The target is a DUF3892 domain-containing protein from Wohlfahrtiimonas. Its binding site combines an exposed strand, a cluster of basic side chains and a largely hydrophobic patch along a helix.

Target sequence: MTTADFYIYKIKKDAQGNIAGARIRRVDVDQTGKISVKSSRYAIKSLLCDLLKTQKIAFATAHYAKNQKLWTPMHAVNLVIIGDAEYLRIDEAEIAKDDLGQLPEFL

The starting design is a 67-residue minibinder: NEKAEKAEREYDDAFKDDVKEGEVVAIELTDPDGRYSVFTFQKRNGKPVFLFSVKFTLEQLIKFLLQ

Predicted structure:
Amino acid sequence: MTTADFYIYKIKKDAQGNIAGARIRRVDVDQTGKISVKSSRYAIKSLLCDLLKTQKIAFATAHYAKNQKLWTPMHAVNLVIIGDAEYLRIDEAEIAKDDLGQLPEFL
Amino acid sequence: NEKAEKAEREYDDAFKDDVKEGEVVAIELTDPDGRYSVFTFQKRNGKPVFLFSVKFTLEQLIKFLLQ
């Protein structure tokens, strides 16, 4: 099971198809293992990358199943650095492209 | 100012259709000086109402986000 401090659940792409920013929600897990997902935030890509570099905040992609009213984490989010460029990926491939899998997009 | 206008545009893009009336949300941006601006809005009467903003160092932002 993927654990994280924040879920990324909706993304905004730029004109080149890379990530401009993301909708994120804080995830709290209580002592019994119950997950509580907090209010939504929008963070631009550079902020997400800076947080990931600290290794103090973990992100995962997630889906909200409306029928079950349940958040389902999918993949840990990794920072991939190629030269000076930074990419957000759900794998660890050294590919110069953002790839967070299939997430809803907003314009 | 330019930062507030950018934050309002990002709100319109990111939150227009799936934020409930009265819900408080944030727009989180990087600043040129190496700090981070968090703009807080509340949806009132179908529109974003700016409440306040805070500027953080990275360490301050991490503490804020994990609280």

All structures and binding effects here are predicted by computer; none was measured. Each variant mutates the binder and is compared with its parent, the best design so far.

## Variant 1

In E28D+L29N+L61K, the original Glu28 pairs its backbone with target Tyr42 and Ile44 and forms a salt bridge with Arg41. Binder Leu29 only grazes the target, while Leu61 rests on target Leu47.

Predicted affinity is essentially unchanged, and the starting design remains the parent. Asp28 preserves the pairing and salt bridge, and Lys61 still reaches Leu47, which may explain the tolerance.

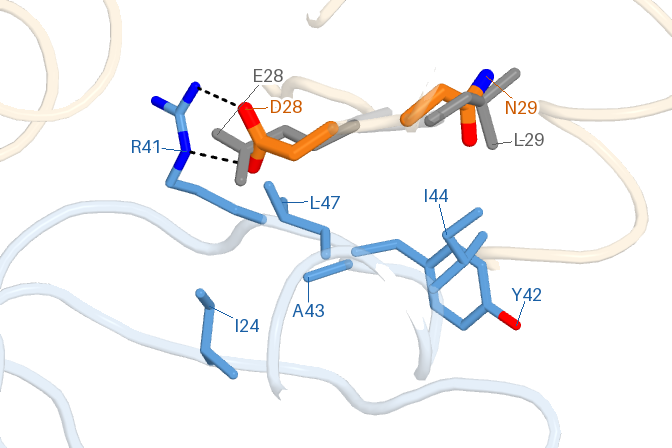
E28D and L29N near target Arg41, Tyr42 and Ile44, with old side chains gray, new ones orange and target residues blue. Only one of the repeated predictions is pictured each time, with dashes for its possible hydrogen bonds; only those that persist from model to model count as bonds in the text.

## Variant 2

L29I+L61W reshapes the peripheral Leu29 and enlarges the leucine lying against target Leu47.

Predicted affinity decreases sharply, and no reliable binding pose emerges. Tryptophan may be too bulky here, though its effect is not isolated.

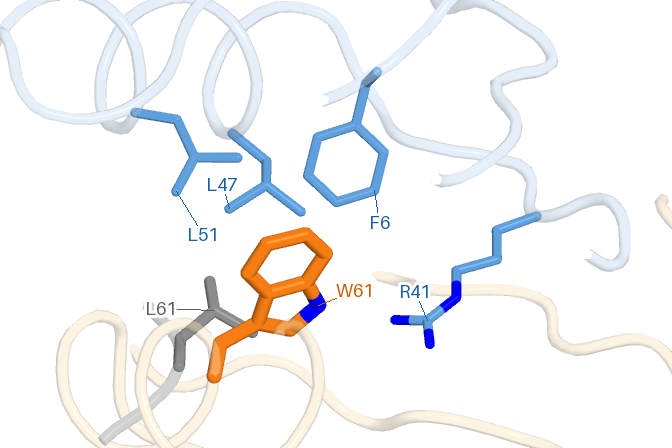
L61W beside target Phe6, Leu47 and Leu51.

## Variant 3

D18E+A26R+L61Y alters Asp18, which forms salt bridges with target Lys10 and Arg23, Ala26, whose backbone pairs with target Tyr42, and Leu61 again.

The decrease in predicted affinity is large, leaving the binder's placement uncertain. Arginine could be repelled by target Arg41, or a ring at binder position 61 could crowd the interface.

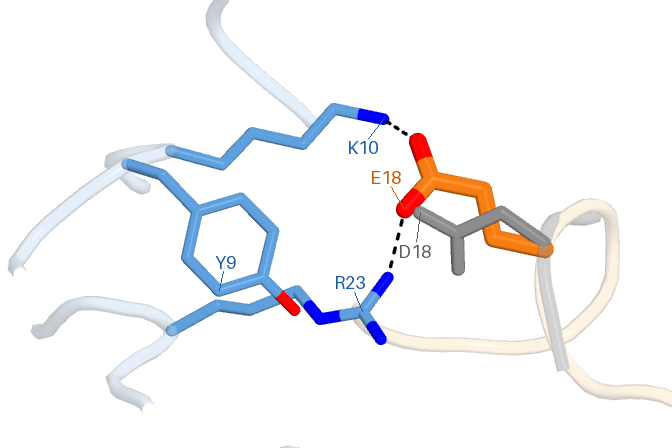
D18E near target Tyr9, Lys10 and Arg23.

## Variant 4

F15Y+T30W+Y36V changes Phe15, which lies against target Arg23 and Ser40 through Tyr42. Binder Thr30 and Tyr36 both touch target Leu47 and hydrogen-bond to Ser46 and Asp50, respectively.

Predicted affinity decreases steeply. With no dependable model of the complex, crowding by tryptophan and loss of the tyrosine's contacts are only possible explanations.

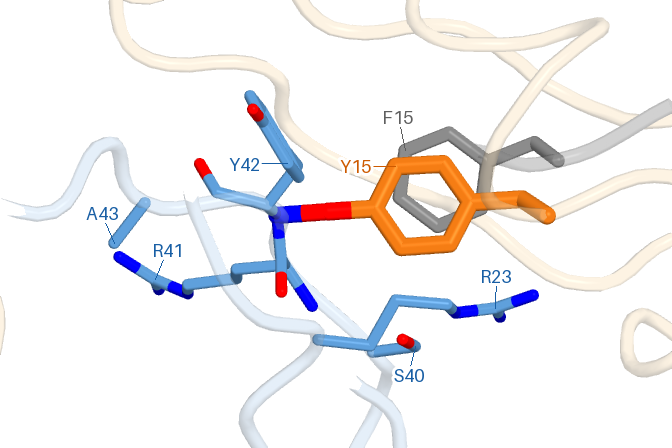
F15Y beside target Arg23, Arg41 and Tyr42.

## Variant 5

E23G+L29K+L66M replaces two marginal contacts, Glu23 and Leu29, along with Leu66, which sits against target Asp5 and Ile57.

A large decrease in predicted affinity follows. Met66 trades target Ile57 for Phe6, and binder Glu28 loses its backbone bond to target Ile44, suggesting weakened strand pairing.

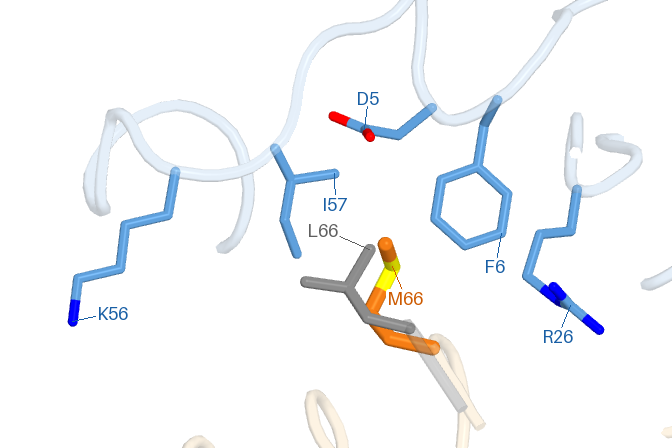
L66M among target Asp5, Phe6 and Ile57.

## Variant 6

A26E+I27V mutates two neighbors that meet target Tyr42, Ala26 through backbone pairing and Ile27 through packing.

Predicted affinity decreases. Glu26 gains a salt bridge to target Arg41, but the shorter Val27 scarcely reaches Tyr42. An added charge pair need not improve a design.

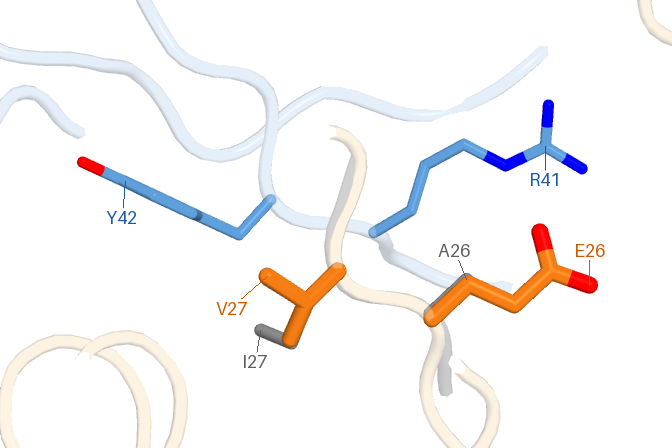
A26E and I27V beside target Arg41 and Tyr42.

## Variant 7

F15T+A26E combines the same strand mutation with removal of the ring covering target Arg23 and Tyr42.

Again, predicted affinity decreases. The salt bridge to target Arg41 reappears, while Thr15 makes little contact. Lost packing may contribute, but Glu26, shared with the previous variant, could itself be unfavorable.

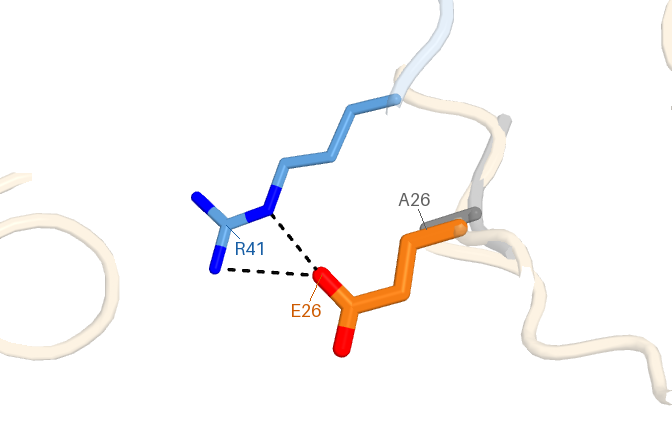
A26E next to target Arg41.

## Variant 8

E23H+Y36F+F64Y removes the Tyr36 hydroxyl near target Asp50. Binder Glu23 only brushes target Arg25 and Ser40, as Phe64 does Arg41.

Predicted affinity decreases greatly. Tyr64 now leans on target Arg41, and Phe36 keeps its packing but loses the hydrogen bond. That bond may matter, although binder Thr30 and Leu65 also lose contacts.

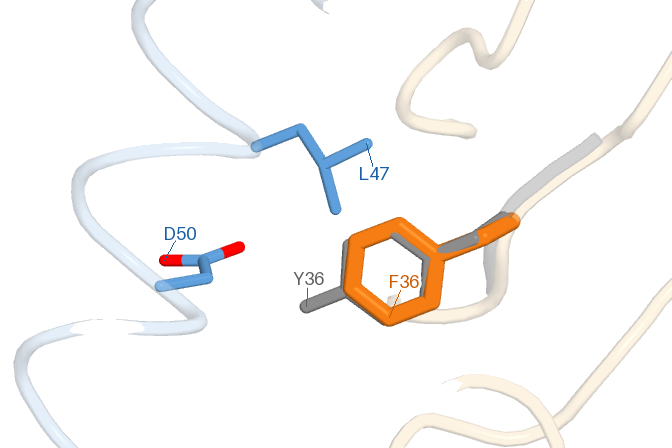
Y36F against target Leu47 and Asp50.

## Variant 9

D13G+L65F+Q67S affects Asp13's salt bridge to target Lys12, Leu65's seat among target Phe6, Arg41, Leu51 and Ile57, and Gln67, whose backbone bonds to target Arg26.

Predicted affinity decreases sharply, without a trustworthy pose. Phenylalanine may fit the leucine's pocket poorly, and glycine may loosen the binder's loop.

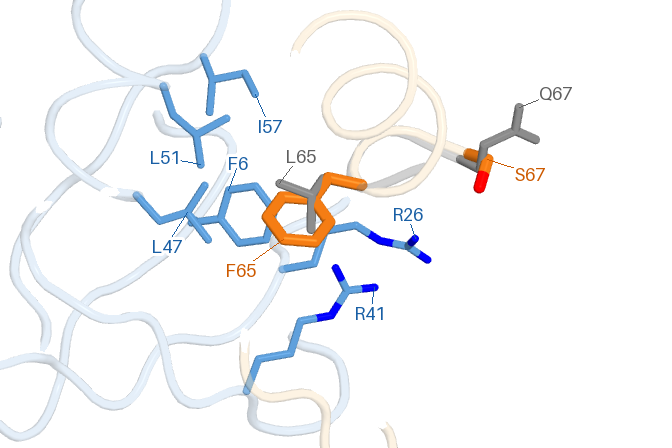
L65F and Q67S near target Phe6, Arg26, Leu51 and Ile57.

## Variant 10

D18E+L29E+L66F lengthens the acid facing target Lys10 and Arg23, charges the peripheral Leu29, and enlarges the leucine beside target Asp5 and Ile57.

The result is a decrease in predicted affinity. Glu18 keeps its salt bridges and Phe66 adds target Phe6 and Arg26, but binder Ile62 and Leu65 lose contacts, perhaps displaced by the ring.

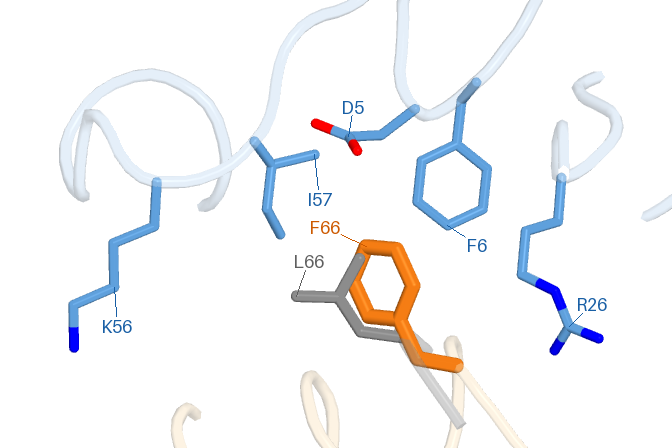
L66F among target Asp5, Phe6, Arg26 and Ile57.

## Variant 11

Y36L+L61F changes two side chains that share target Leu47, with Tyr36 also bonding to target Asp50.

Predicted affinity decreases heavily, and the binder cannot be placed reliably. This echoes earlier variants lacking Tyr36 or carrying a ring at position 61, so either mutation could be responsible.

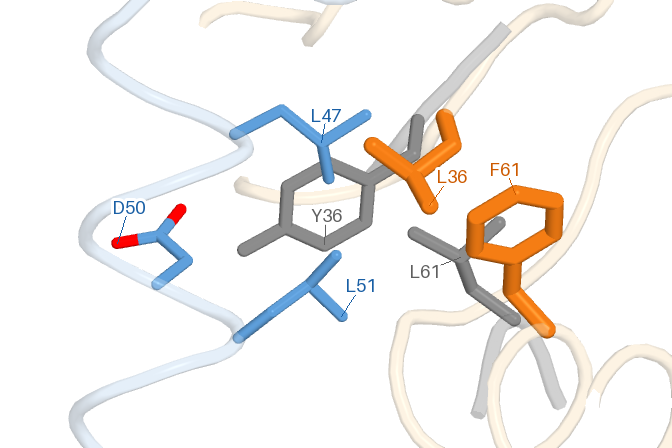
Y36L and L61F near target Leu47, Asp50 and Leu51.

## Variant 12

L65H+Q67Y puts a polar ring where Leu65 meets target Phe6, Leu51 and Ile57, and replaces the terminal glutamine bonded to target Arg26.

There is a large decrease in predicted affinity. His65 leaves the pocket, Tyr67 moves in, and binder Glu28 loses its backbone bond to target Ile44. Refilling the pocket apparently comes at the cost of strand pairing.

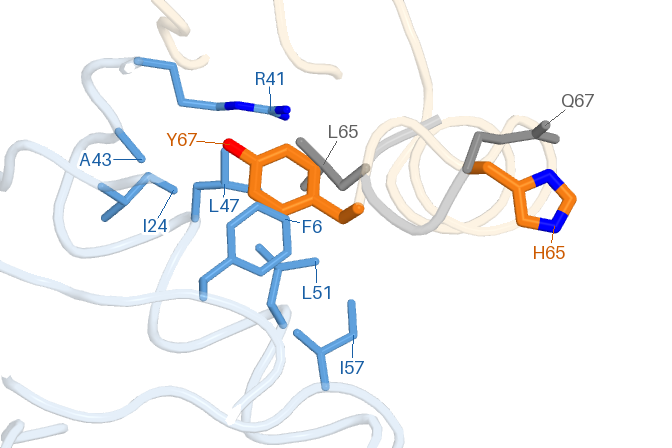
L65H and Q67Y near target Phe6, Leu47 and Leu51, with the old binder overlaid on the new pose.

## Variant 13

A14M+E28V enlarges Ala14, which nestles against target Tyr42 and Phe106, and removes Glu28's charge opposite target Arg41.

Predicted affinity decreases steeply, and no convincing complex forms. Methionine may crowd the loop, or valine may be too short; there are no contacts to settle the question.

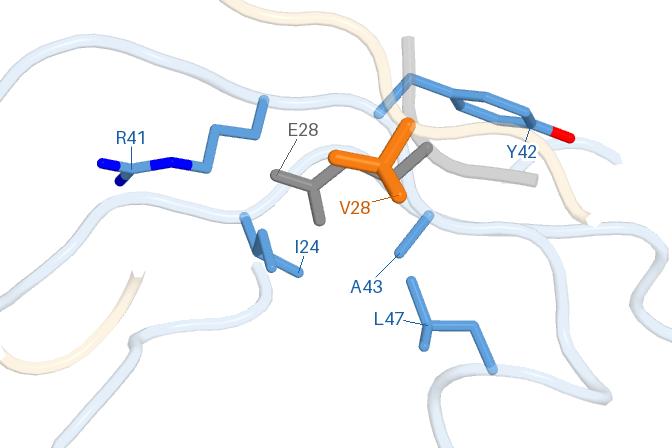
E28V near target Arg41, Ala43 and Leu47.

## Variant 14

I62V+F64H trims Ile62, which touches target Thr54, Lys56 and Ile57, and replaces the ring grazing target Arg41.

Predicted affinity holds about level, so the parent stays. Val62 loses only Thr54 and His64 remains peripheral, suggesting some latitude at both positions.

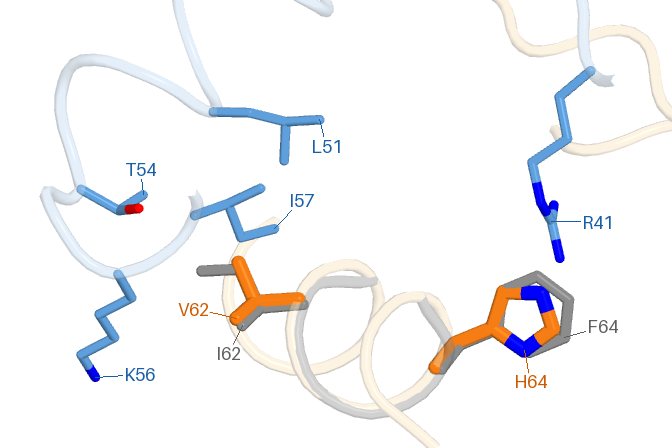
I62V and F64H near target Arg41, Thr54, Lys56 and Ile57.

## Variant 15

E2P+E28L+D31Q replaces Glu28, which contacts target Arg41 and Ala43, and two acids with no lasting target contact.

Predicted affinity increases, and this variant becomes the parent. Leu28 gives up the salt bridge but keeps the backbone pairing and reaches target Leu47. Hydrophobic packing plausibly outweighs the charge pair, although the other mutations could help through the binder's fold.

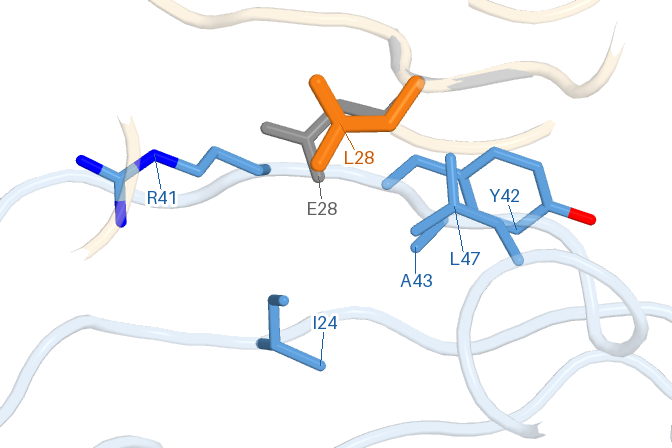
E28L among target Arg41, Ala43 and Leu47.

## Variant 16

V24E+Y36R+L58H alters the new parent at Val24, which brushes target Ser39, Tyr36, on target Leu47 and Asp50, and Leu58, on target Thr54.

Predicted affinity decreases greatly, with the pose left uncertain. Arginine could in principle pair with Asp50, but may be a poor substitute for the ring on Leu47.

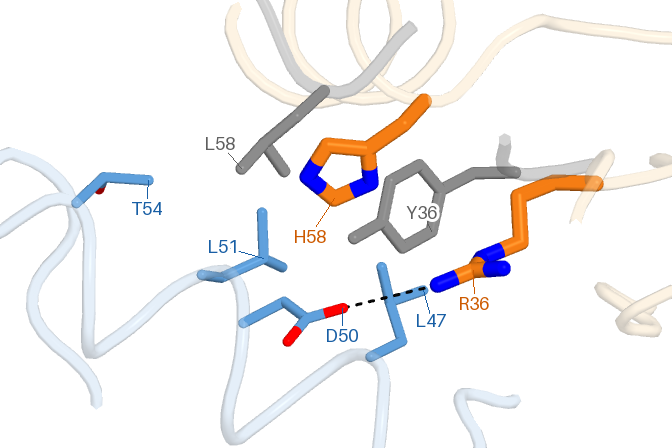
Y36R and L58H near target Leu47, Asp50 and Thr54.

## Variant 17

A26S+T30I changes the alanine paired with target Tyr42 and the threonine that touches target Ile44 and Leu47 and hydrogen-bonds to Ser46.

Predicted affinity increases, and both mutations are kept. Ser26 extends backbone pairing to target Ser40, while Ile30 retains the packing without the hydrogen bond. The binder's loop also shifts, with Tyr11 meeting target Tyr42 and Ile44 as Phe15 withdraws. Longer pairing and a more hydrophobic contact may both contribute.

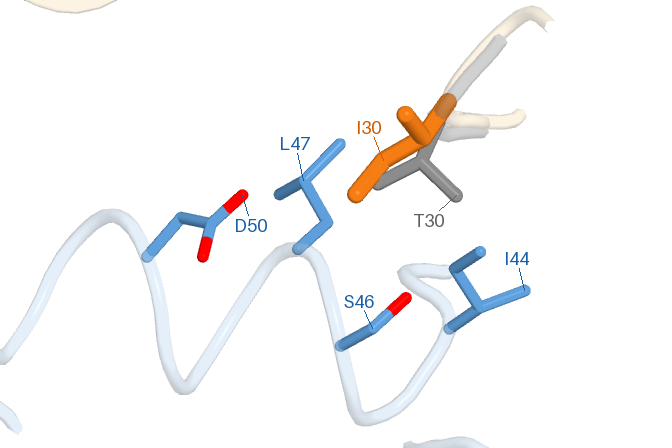
T30I against target Ile44, Ser46 and Leu47.

## The resulting design

Variant 17 is the best overall, carrying E2P+A26S+E28L+T30I+D31Q, with predicted affinity far above that of the start: NPKAEKAEREYDDAFKDDVKEGEVVSILLIQPDGRYSVFTFQKRNGKPVFLFSVKFTLEQLIKFLLQ

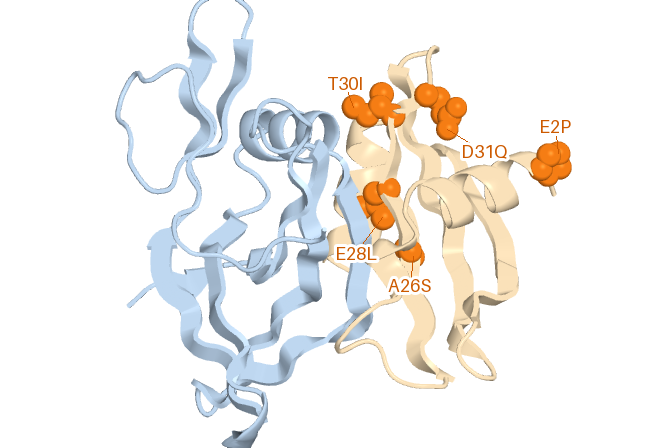
The final complex, with the target pale blue, the binder pale orange and mutated side chains as orange spheres.

The predictions favor a binder strand paired with target Ser40, Tyr42 and Ile44, carrying a small residue at position 26 and medium-sized aliphatic side chains at 28 and 30. They also favor keeping binder Tyr36 against target Leu47 and Asp50, and aliphatic residues at binder positions 61, 62, 65 and 66 over the hydrophobic patch. In the final model, binder Asp13, Asp17, Asp18 and Glu23 complement target Lys10, Lys12, Arg23 and Arg25.

Because mutations always came in groups, rules for single positions remain inferences. Within that limit, the predictions argue against replacing binder Tyr36 or Leu65, placing rings at 30, 61 or 66, putting long charged residues at 26, or gaining contacts at the expense of strand pairing.